# Reviewing a minibinder against an ACT domain-containing protein

The starting design is a 72-residue minibinder that rests two helices against an ACT domain-containing protein from Actinomycetota, mostly along the target's strands. The target sequence may be one domain of the full protein. Nothing here has been tested at the bench, so all structures and changes in binding are model predictions.

Target sequence: MDKKSENNERFTGLILLSGVDSPGIFSALFCALEPFSISVLDIEQVINRSRLILTVLIELDPAHAQAVEEDLNQCAEKLNVDIAVSFASETIESFAQKNNLVHISASAQKLTPGTIANLALSIAETGGNIERIHRSASSPSTTIEFFVSGAISESLRSATNSSALNSGLNLVIQENI

Starting binder: STLRDQLLIAQGPPFLRNFRPVVVDVQRRHPASDPRARRQVENMLRIMEAAMEVFLVDDEEIKRFIADVRAQ

Modelled complex:
Amino acid sequence: MDKKSENNERFTGLILLSGVDSPGIFSALFCALEPFSISVLDIEQVINRSRLILTVLIELDPAHAQAVEEDLNQCAEKLNVDIAVSFASETIESFAQKNNLVHISASAQKLTPGTIANLALSIAETGGNIERIHRSASSPSTTIEFFVSGAISESLRSATNSSALNSGLNLVIQENI
Amino acid sequence: STLRDQLLIAQGPPFLRNFRPVVVDVQRRHPASDPRARRQVENMLRIMEAAMEVFLVDDEEIKRFIADVRAQ
Repeated sequence: MDKKSENNERFTGLILLSGVDSPGIFSALFCALEPFSISVLDIEQVINRSRLILTVLIELDPAHAQAVEEDLNQCAEKLNVDIAVSFASETIESFAQKNNLVHISASAQKLTPGTIANLALSIAETGGNIERIHRSASSPSTTIEFFVSGAISESLRSATNSSALNSGLNLVIQENI
Repeated sequence: STLRDQLLIAQGPPFLRNFRPVVVDVQRRHPASDPRARRQVENMLRIMEAAMEVFLVDDEEIKRFIADVRAQ
């Protein structure tokens, strides 16, 4: 009976895709979403050994959820990939807390497993939880990006300082992505 | 390359840890007999399996989770 949510709720969809990477998958996915007045809130893509994992966070009108799901199923069949979608309603405050992560960009000419482990340990010591990690494509060095919940940027900056100095890391820490 | 593999291994555990609650949430919101929900869950499990391969993760806890969900 509720005709609409007020400004204090958001309706989101988490789209996940996997399959053999081929040209045009990204374009076909977003073309399938185009009719639905969707806002794209986040995109993450990883490709390894010709296999693709793609994650897209969208905001949409709840009335379109079933039609979006059906279009995504058809898209998956055409592309011969697996697609799944999970919808959620959240208060604006709850959504902001979950999606207002501290962003740590760590770059160096040489990144080693020890460097990554030490940085991750420093983050954990603040009580921070690493929610996502991805590699950003940057030249001439390698950049790893960490998205951390449960800690504030000041605390993370303080805790990671010696790891950065000892490992030759350049860290950029931002409170909102 | 060995460095590339190590970076992928670092990315996998957070991704897979955060994926499990998404599966559980779909199961919680829908009856076990709902064919749309069952399709979404199976697609999610296949994506988790693919993610273990992409991120070079060999995790018995994740494998057991997948098997348990499929058994339901």

In the binder's first helix, L7 and Q11 lie against the target's I144, I133 and H134, while F15 and F19 meet target L16. In the second helix, I47, A51, V54 and F55 cover a largely hydrophobic stretch that includes target L16, V46 and I53. Salt bridges link binder R36, R39, R46 and E53 to target E69, E77, D82 and R51, respectively.

Each variant is compared with the parent sequence, meaning the best design up to that point. Mutations carry forward only when a variant becomes the new parent. Mutated positions always belong to the binder.

## 1. Q to I at position 11

Q11, in the first helix, packs against target I133 and H134. Replacing it with isoleucine is predicted to diminish binding. I11 keeps only the I133 contact, and binder N18 loses its hydrogen bond to target E131. A shorter, branched side chain probably cannot span this partly polar patch as glutamine does.

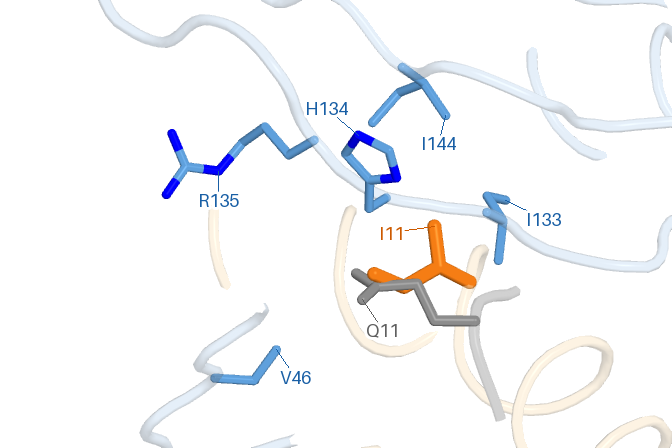
Q to I at position 11 near target I133 and H134, with the old side chain in gray, the new one in orange and target residues in blue. Each close-up shows one of several predicted models, with close polar atoms joined by dashes; only those that persist from model to model count as bonds in the text.

## 2. L to Y at position 7

One turn earlier, L7 rests on target I144. With tyrosine here, computed binding goes down. Y7 finds no lasting partner, and the hydrogen bond from binder N18 to target E131 again disappears. The bulky ring with its polar tip seems a poorer match for I144 than a compact aliphatic group.

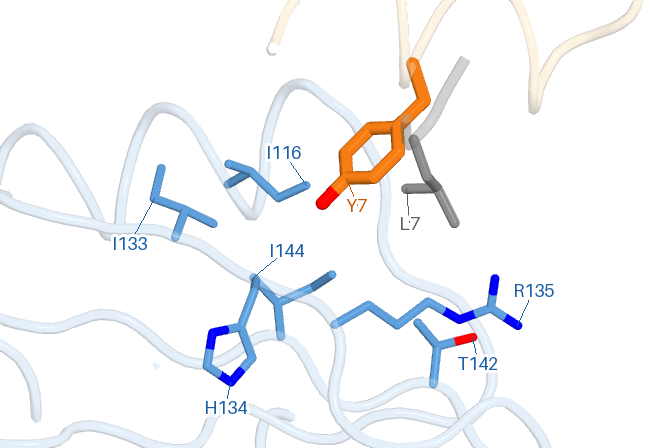
L to Y at position 7, with target I116, R135 and I144.

## 3. Mutations at positions 3, 7, 36 and 46

This variant combines L to K at position 3, L to M at position 7, R to K at position 36 and R to E at position 46. In the first helix, L3 grazes target L111 and L7 meets I144. In the second, R36 lies against target Q66 and pairs with E69, while R46 pairs with D82.

The predicted effect is strongly negative, and no reliable placement of the binder emerges. Putting a glutamate beside the acidic target D82 is a plausible cause, but the four mutations cannot be judged separately.

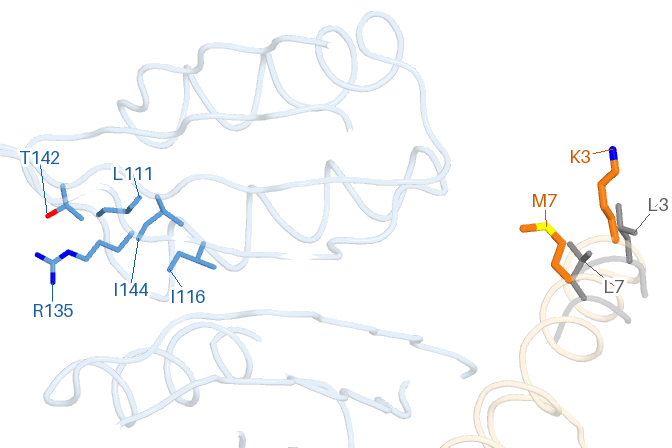
L to M at position 7 and L to K at position 3, with target L111, R135 and I144.

## 4. Q to K at position 40

Q40, in the second helix, lies against target E69 and hydrogen-bonds to both that residue and the backbone of V85. Lysine leaves computed binding about level, so the parent sequence stays. K40 forms a salt bridge with E69 but gives up the backbone bond, and binder R36 no longer leans on target Q66. The new charge pair may roughly offset those losses.

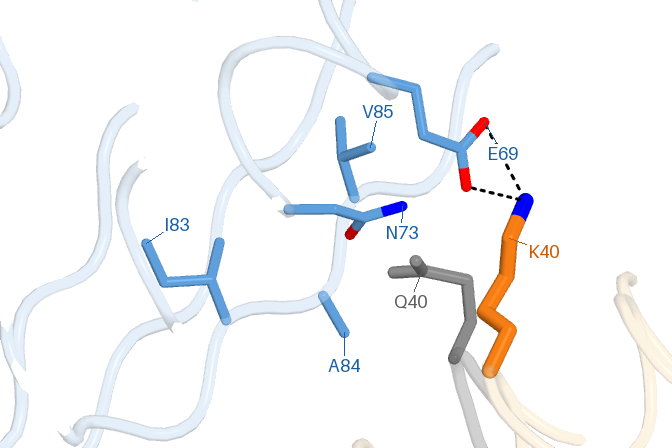
Q to K at position 40, with target E69, N73 and V85.

## 5. F to G at position 55

F55 packs against target V46 near the end of the second helix. Glycine is heavily disfavored by the calculation. G55 has no persistent contact, and the binder shifts. Its P13 and L56 move onto V46, while its R4, L7 and L8 lose contacts with target I47, I144 and N48. Removing the ring probably takes away a hydrophobic support, and glycine may also loosen the helix.

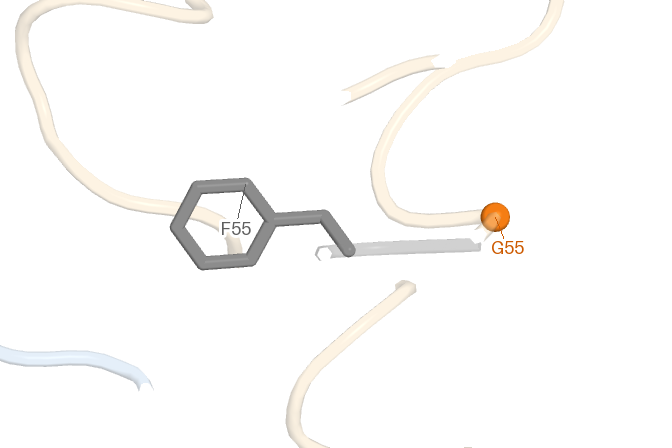
F to G at position 55, with the parent binder overlaid on the variant's pose and no target residue near enough to be drawn.

## 6. V to E at position 54

The neighboring V54 nestles among target V46, R51 and I53, and its backbone hydrogen-bonds to N48. Computed binding drops sharply with glutamate, and the model cannot settle on a bound arrangement. Although target R51 offers a positive charge, pressing a carboxylate against V46 and I53 likely costs more than any pairing could repay.

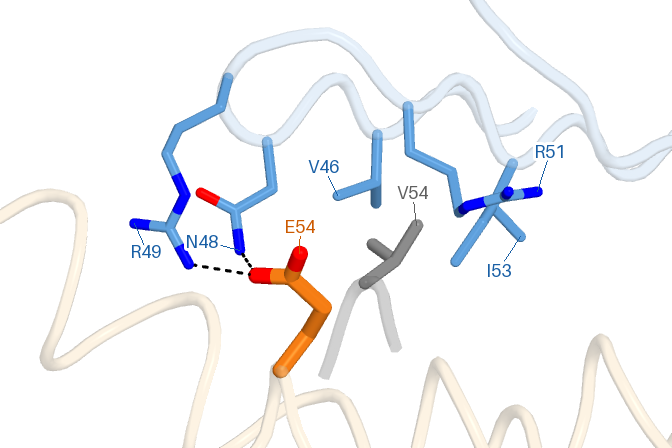
V to E at position 54, with target V46, N48, R51 and I53.

## 7. D to E at position 5

D5, early in the first helix, makes no sustained contact with the target. The predicted effect of glutamate is neutral, and the mutation is not kept. E5 also stays clear of the target, as might be expected when the charge is preserved and the side chain grows by just one carbon.

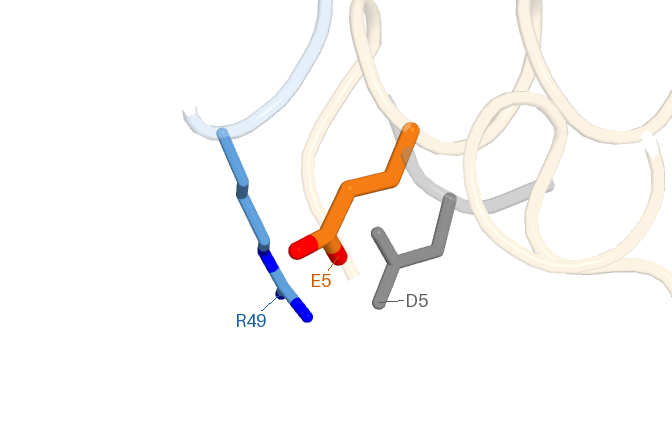
D to E at position 5, with target R49.

## 8. R to P at position 4

R4 hydrogen-bonds to target N48 and the backbone of I47. With proline in its place, predicted binding is essentially unchanged, and the parent sequence stands. P4 merely brushes target R135, so the arginine's bonds appear dispensable in this pose. Proline may be tolerated because it sits near the start of the helix, where its missing backbone NH matters less.

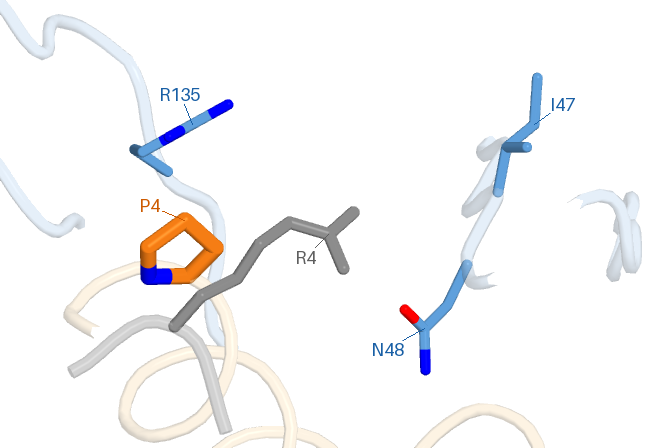
R to P at position 4, with target I47, N48 and R135.

## 9. Mutations at positions 6, 19, 47 and 51

The mutations are Q to H at position 6, F to H at position 19, I to Q at position 47 and A to V at position 51. Q6 touches target P113, and F19 touches L16. In the second helix, I47 lies across target L16, S18, D82 and I83, and A51 faces I53.

Together they are predicted to diminish binding severely, leaving no trustworthy pose. Making two partners of target L16 more polar could disrupt the hydrophobic center of the interface, though this variant isolates none of its mutations.

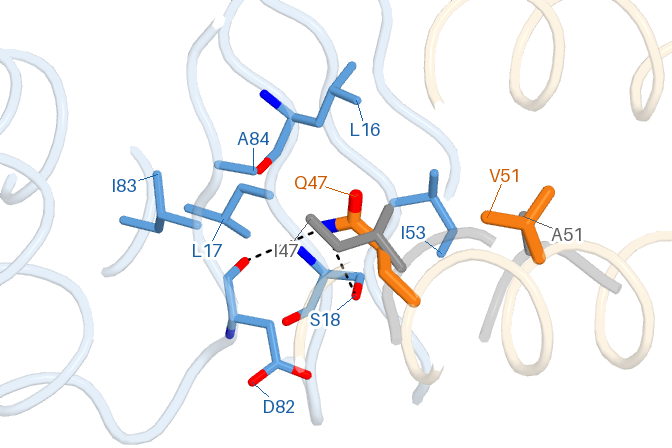
I to Q at position 47 and A to V at position 51, with target L16, S18, I53 and I83.

## 10. L to R at position 8

L8, in the first helix, packs against target N48. Arginine is predicted to boost binding, and this variant becomes the parent sequence.

R8 forms salt bridges with target D42 and E44, despite lying near the like-charged R132. The pose changes as well. Binder T2, L3 and R4 now reach target E90, S86 and D42, while R4, L7 and Q11 let go of target I47, I144 and I133. The acidic patch probably draws the start of the helix into a new position, so the gain may reflect the whole rearrangement.

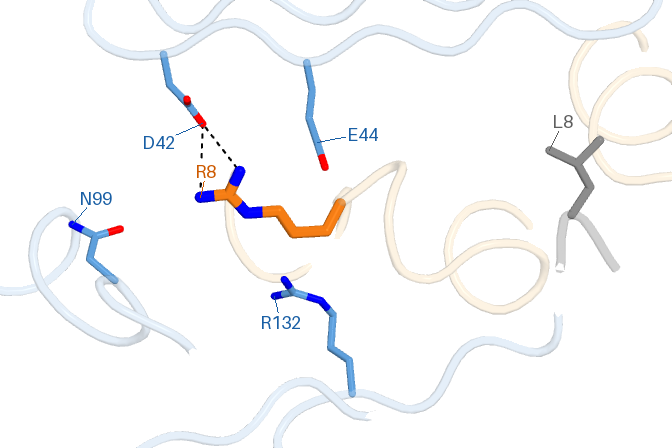
L to R at position 8 near target D42, E44 and R132, with the parent binder overlaid on the variant's pose.

## 11. P to V at position 14

P14 sits in the first helix without a regular target partner. Computed binding falls steeply when it becomes valine. V14 does reach target I130 and I133, but the binder moves: L3 turns to target R135 and T142, and the newly acquired contacts with E90, S86 and D42 made by binder T2, L3 and R4 are lost. The proline may help shape the arrangement that this R8-bearing parent adopts.

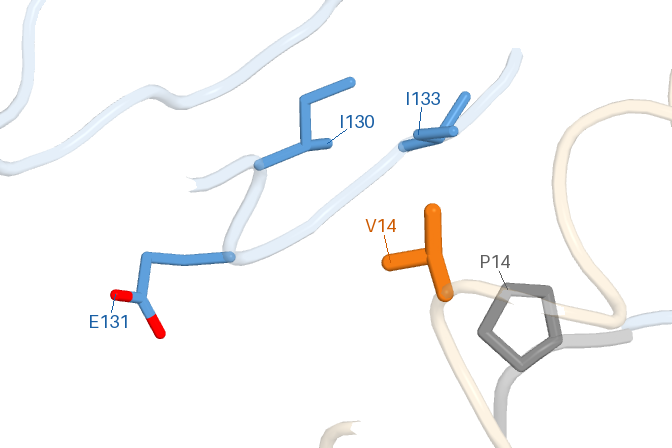
P to V at position 14, with target I130, E131 and I133.

## 12. Q to F at position 40

In the current parent, Q40 still hydrogen-bonds to target E69 and the V85 backbone. The calculation strongly disfavors phenylalanine and yields no dependable complex. Lysine, tolerated here earlier, could still pair with E69. A rigid nonpolar ring satisfies neither polar partner and may also crowd the site.

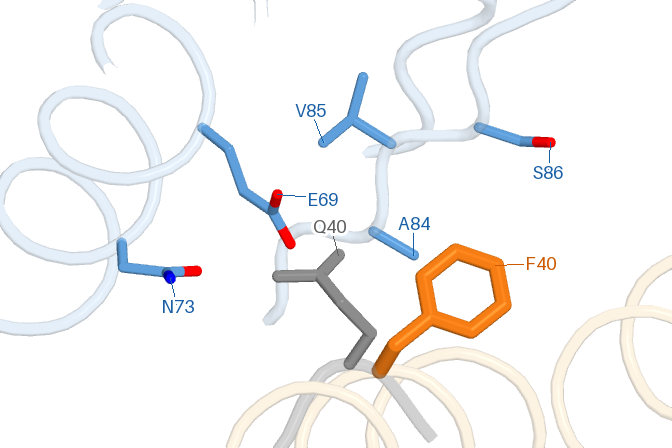
Q to F at position 40, with target E69, A84 and V85.

## 13. Mutations at positions 8, 43, 50 and 56

This variant carries R to K at position 8, N to T at position 43, A to Y at position 50 and L to M at position 56. R8 pairs with target D42 and E44. In the second helix, N43 bonds to the target's I83 backbone and lies against I83 and A84, while A50 only skims S18 and I53. L56, in the following loop, rests on target R49.

The predicted effect is large and negative. In a shifted pose, K8 leaves the acidic patch for target I47 and N48, T43 touches D82 and A84 without the backbone bond, and M56 hardly reaches R49. Y50 spreads over target S18, G19, R51 and I53 and bonds to the G19 backbone. The lost polar interactions may outweigh this added packing, but no single mutation can be blamed.

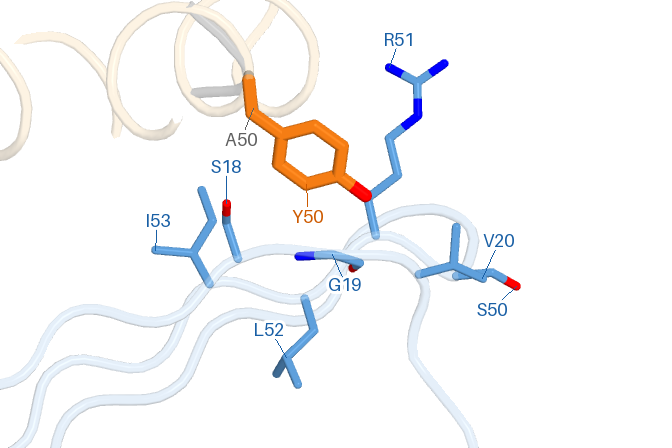
A to Y at position 50 near target S18, G19, R51 and I53, with the parent binder overlaid on the variant's pose.

## 14. F to M at position 19

F19 packs against target L16 from the first helix. Methionine sends computed binding far down. M19 still touches L16, but the pose moves, bringing binder V22, R29 and M44 onto target L14, A88 and S86 and breaking contacts made by binder T2, L3 and R4. Methionine's flexibility might hold the helix less firmly, although the contacts do not account for so large a drop.

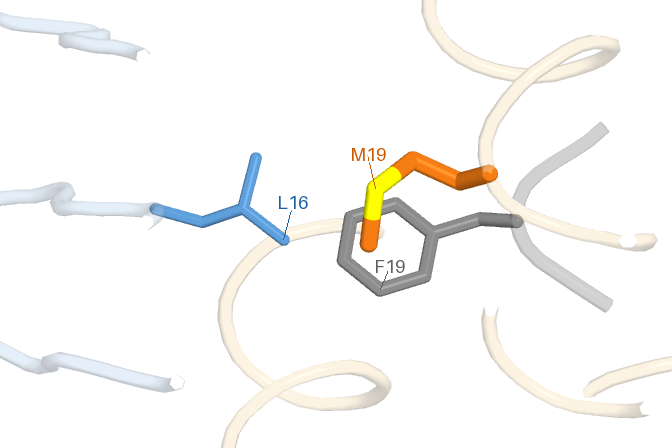
F to M at position 19, with target L16.

## 15. Mutations at positions 4, 9, 29 and 36

Here the mutations are R to E at position 4, I to R at position 9, R to E at position 29 and R to L at position 36. In this parent, R4 pairs with target D42 and E44, and I9 packs along a stretch including E44, V46, I53 and T55. R29 lightly touches target S86, and R36 meets Q66 and pairs with E69.

The combination is disfavored by the calculation. As the binder shifts, E4 finds a salt bridge with target R135, but R9 has no stable partner, and E29 and L36 only graze target F87 and E69. Losing the I9 packing and the original charge pairs could each contribute.

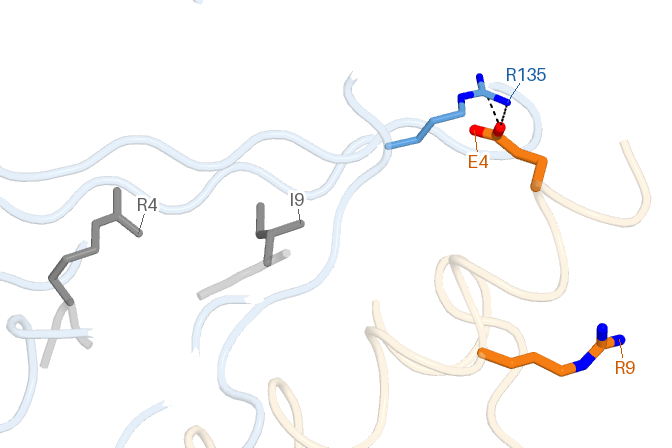
R to E at position 4 and I to R at position 9 with target R135, showing the parent binder overlaid on the variant's pose.

## 16. Mutations at positions 8, 13, 14 and 19

All of these lie in the first helix: R to L at position 8, P to R at position 13, P to V at position 14 and F to L at position 19. R8 pairs with target D42 and E44, neither proline has a consistent target contact, and F19 rests on target L16.

Computed binding goes up, and this variant becomes the parent sequence. The pose shifts again, with L8 back on target N48 and binder R4 hydrogen-bonding to it. V14 meets target E131, L19 keeps L16, and R13 stays free. Binder V22 and M44 gain contacts with target L14 and S86.

Replacing consecutive prolines may allow a more regular helix, but no one mutation can take the credit. Valine at position 14 was strongly disfavored alone, so its effect appears to depend on the surrounding sequence. The contacts of binder T2, L3 and R4 with target E90, S86 and D42 vanish here too, so their loss alone cannot explain the earlier drops.

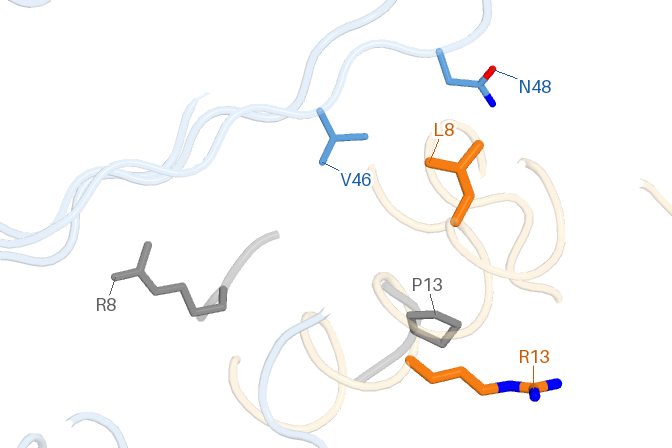
R to L at position 8 and P to R at position 13 with target V46 and N48, showing the parent binder overlaid on the variant's pose.

## 17. R to Q at position 17

R17, in the first helix, has no enduring contact with the target. Glutamine makes little difference to predicted binding and is not carried forward. Q17 is likewise unengaged, although binder N18 picks up a contact with target F95. The position is probably exposed enough to accept either polar side chain.

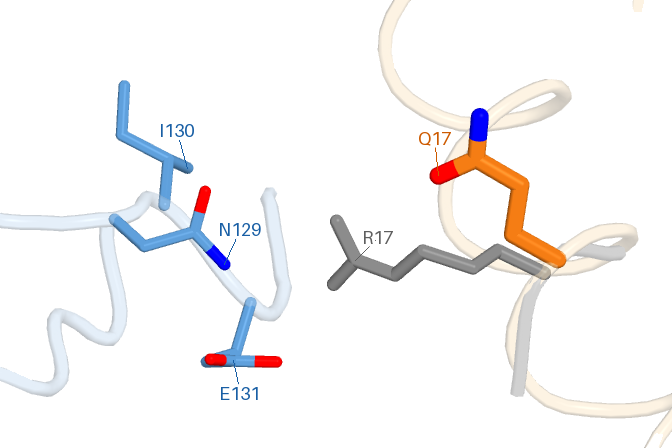
R to Q at position 17, with target N129, I130 and E131.

## 18. A to V at position 51

A51 faces target I53 from the second helix. Valine, now tried alone, is predicted to diminish binding. V51 touches the same residue and gains no other partner. The space may be too tight for a branched side chain, and valine is also less suited to a helix than alanine.

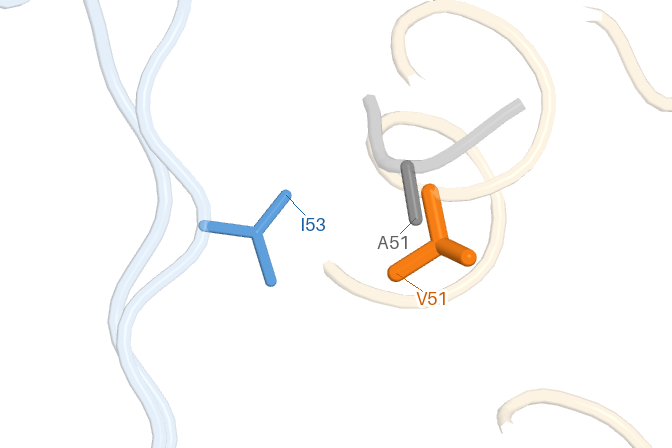
A to V at position 51, with target I53.

## The resulting design

The best design is variant 16, which is predicted to bind far better than the start and has a confidently modelled interface. With leucine restored at position 8, its net mutations are P to R at position 13, P to V at position 14 and F to L at position 19.

Final binder: STLRDQLLIAQGRVFLRNLRPVVVDVQRRHPASDPRARRQVENMLRIMEAAMEVFLVDDEEIKRFIADVRAQ

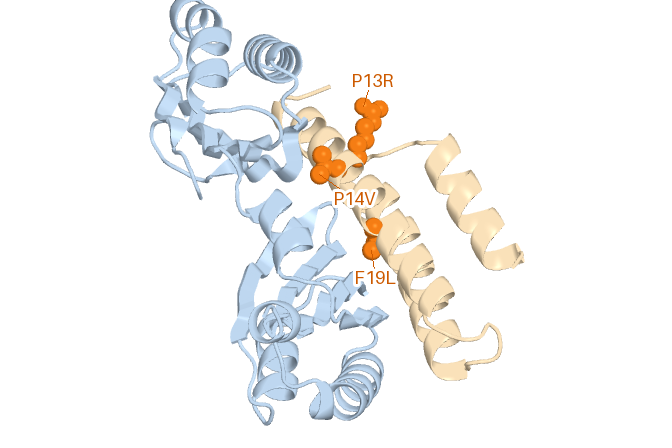
The whole final complex, with the target in pale blue, the binder in pale orange and the side chains that differ from the start as orange spheres.

## What the target wants from a binder

The predictions favor hydrophobic cover over target L16, V46 and I53, supplied by binder F15, L19, I47, A51, V54 and F55. Single mutations support a small residue at position 51, an uncharged hydrophobic one at 54 and a substantial side chain at 55. The case for F15 and I47 rests mainly on their contacts. Leucine at position 7 is preferred to tyrosine beside target I144, and glutamine at 11 is preferred to isoleucine.

Along the polar edge, the calculations favor glutamine or lysine at binder position 40, facing target E69. The best design also keeps R36 and R46 opposite target E69 and D82, and N43 bonded to the I83 backbone, although these were only mutated in groups. Positions 4, 5 and 17 tolerate the single substitutions tried.

The first helix can sit in more than one way, so its mutations are best judged together. Arginine at position 8 can use target D42 and E44, but the predictions most favor L8 combined with R13, V14 and L19. They argue against glutamate at 54, glycine at 55, phenylalanine at 40 and valine at 51, and against adding either V14 or M19 alone to the R8 design.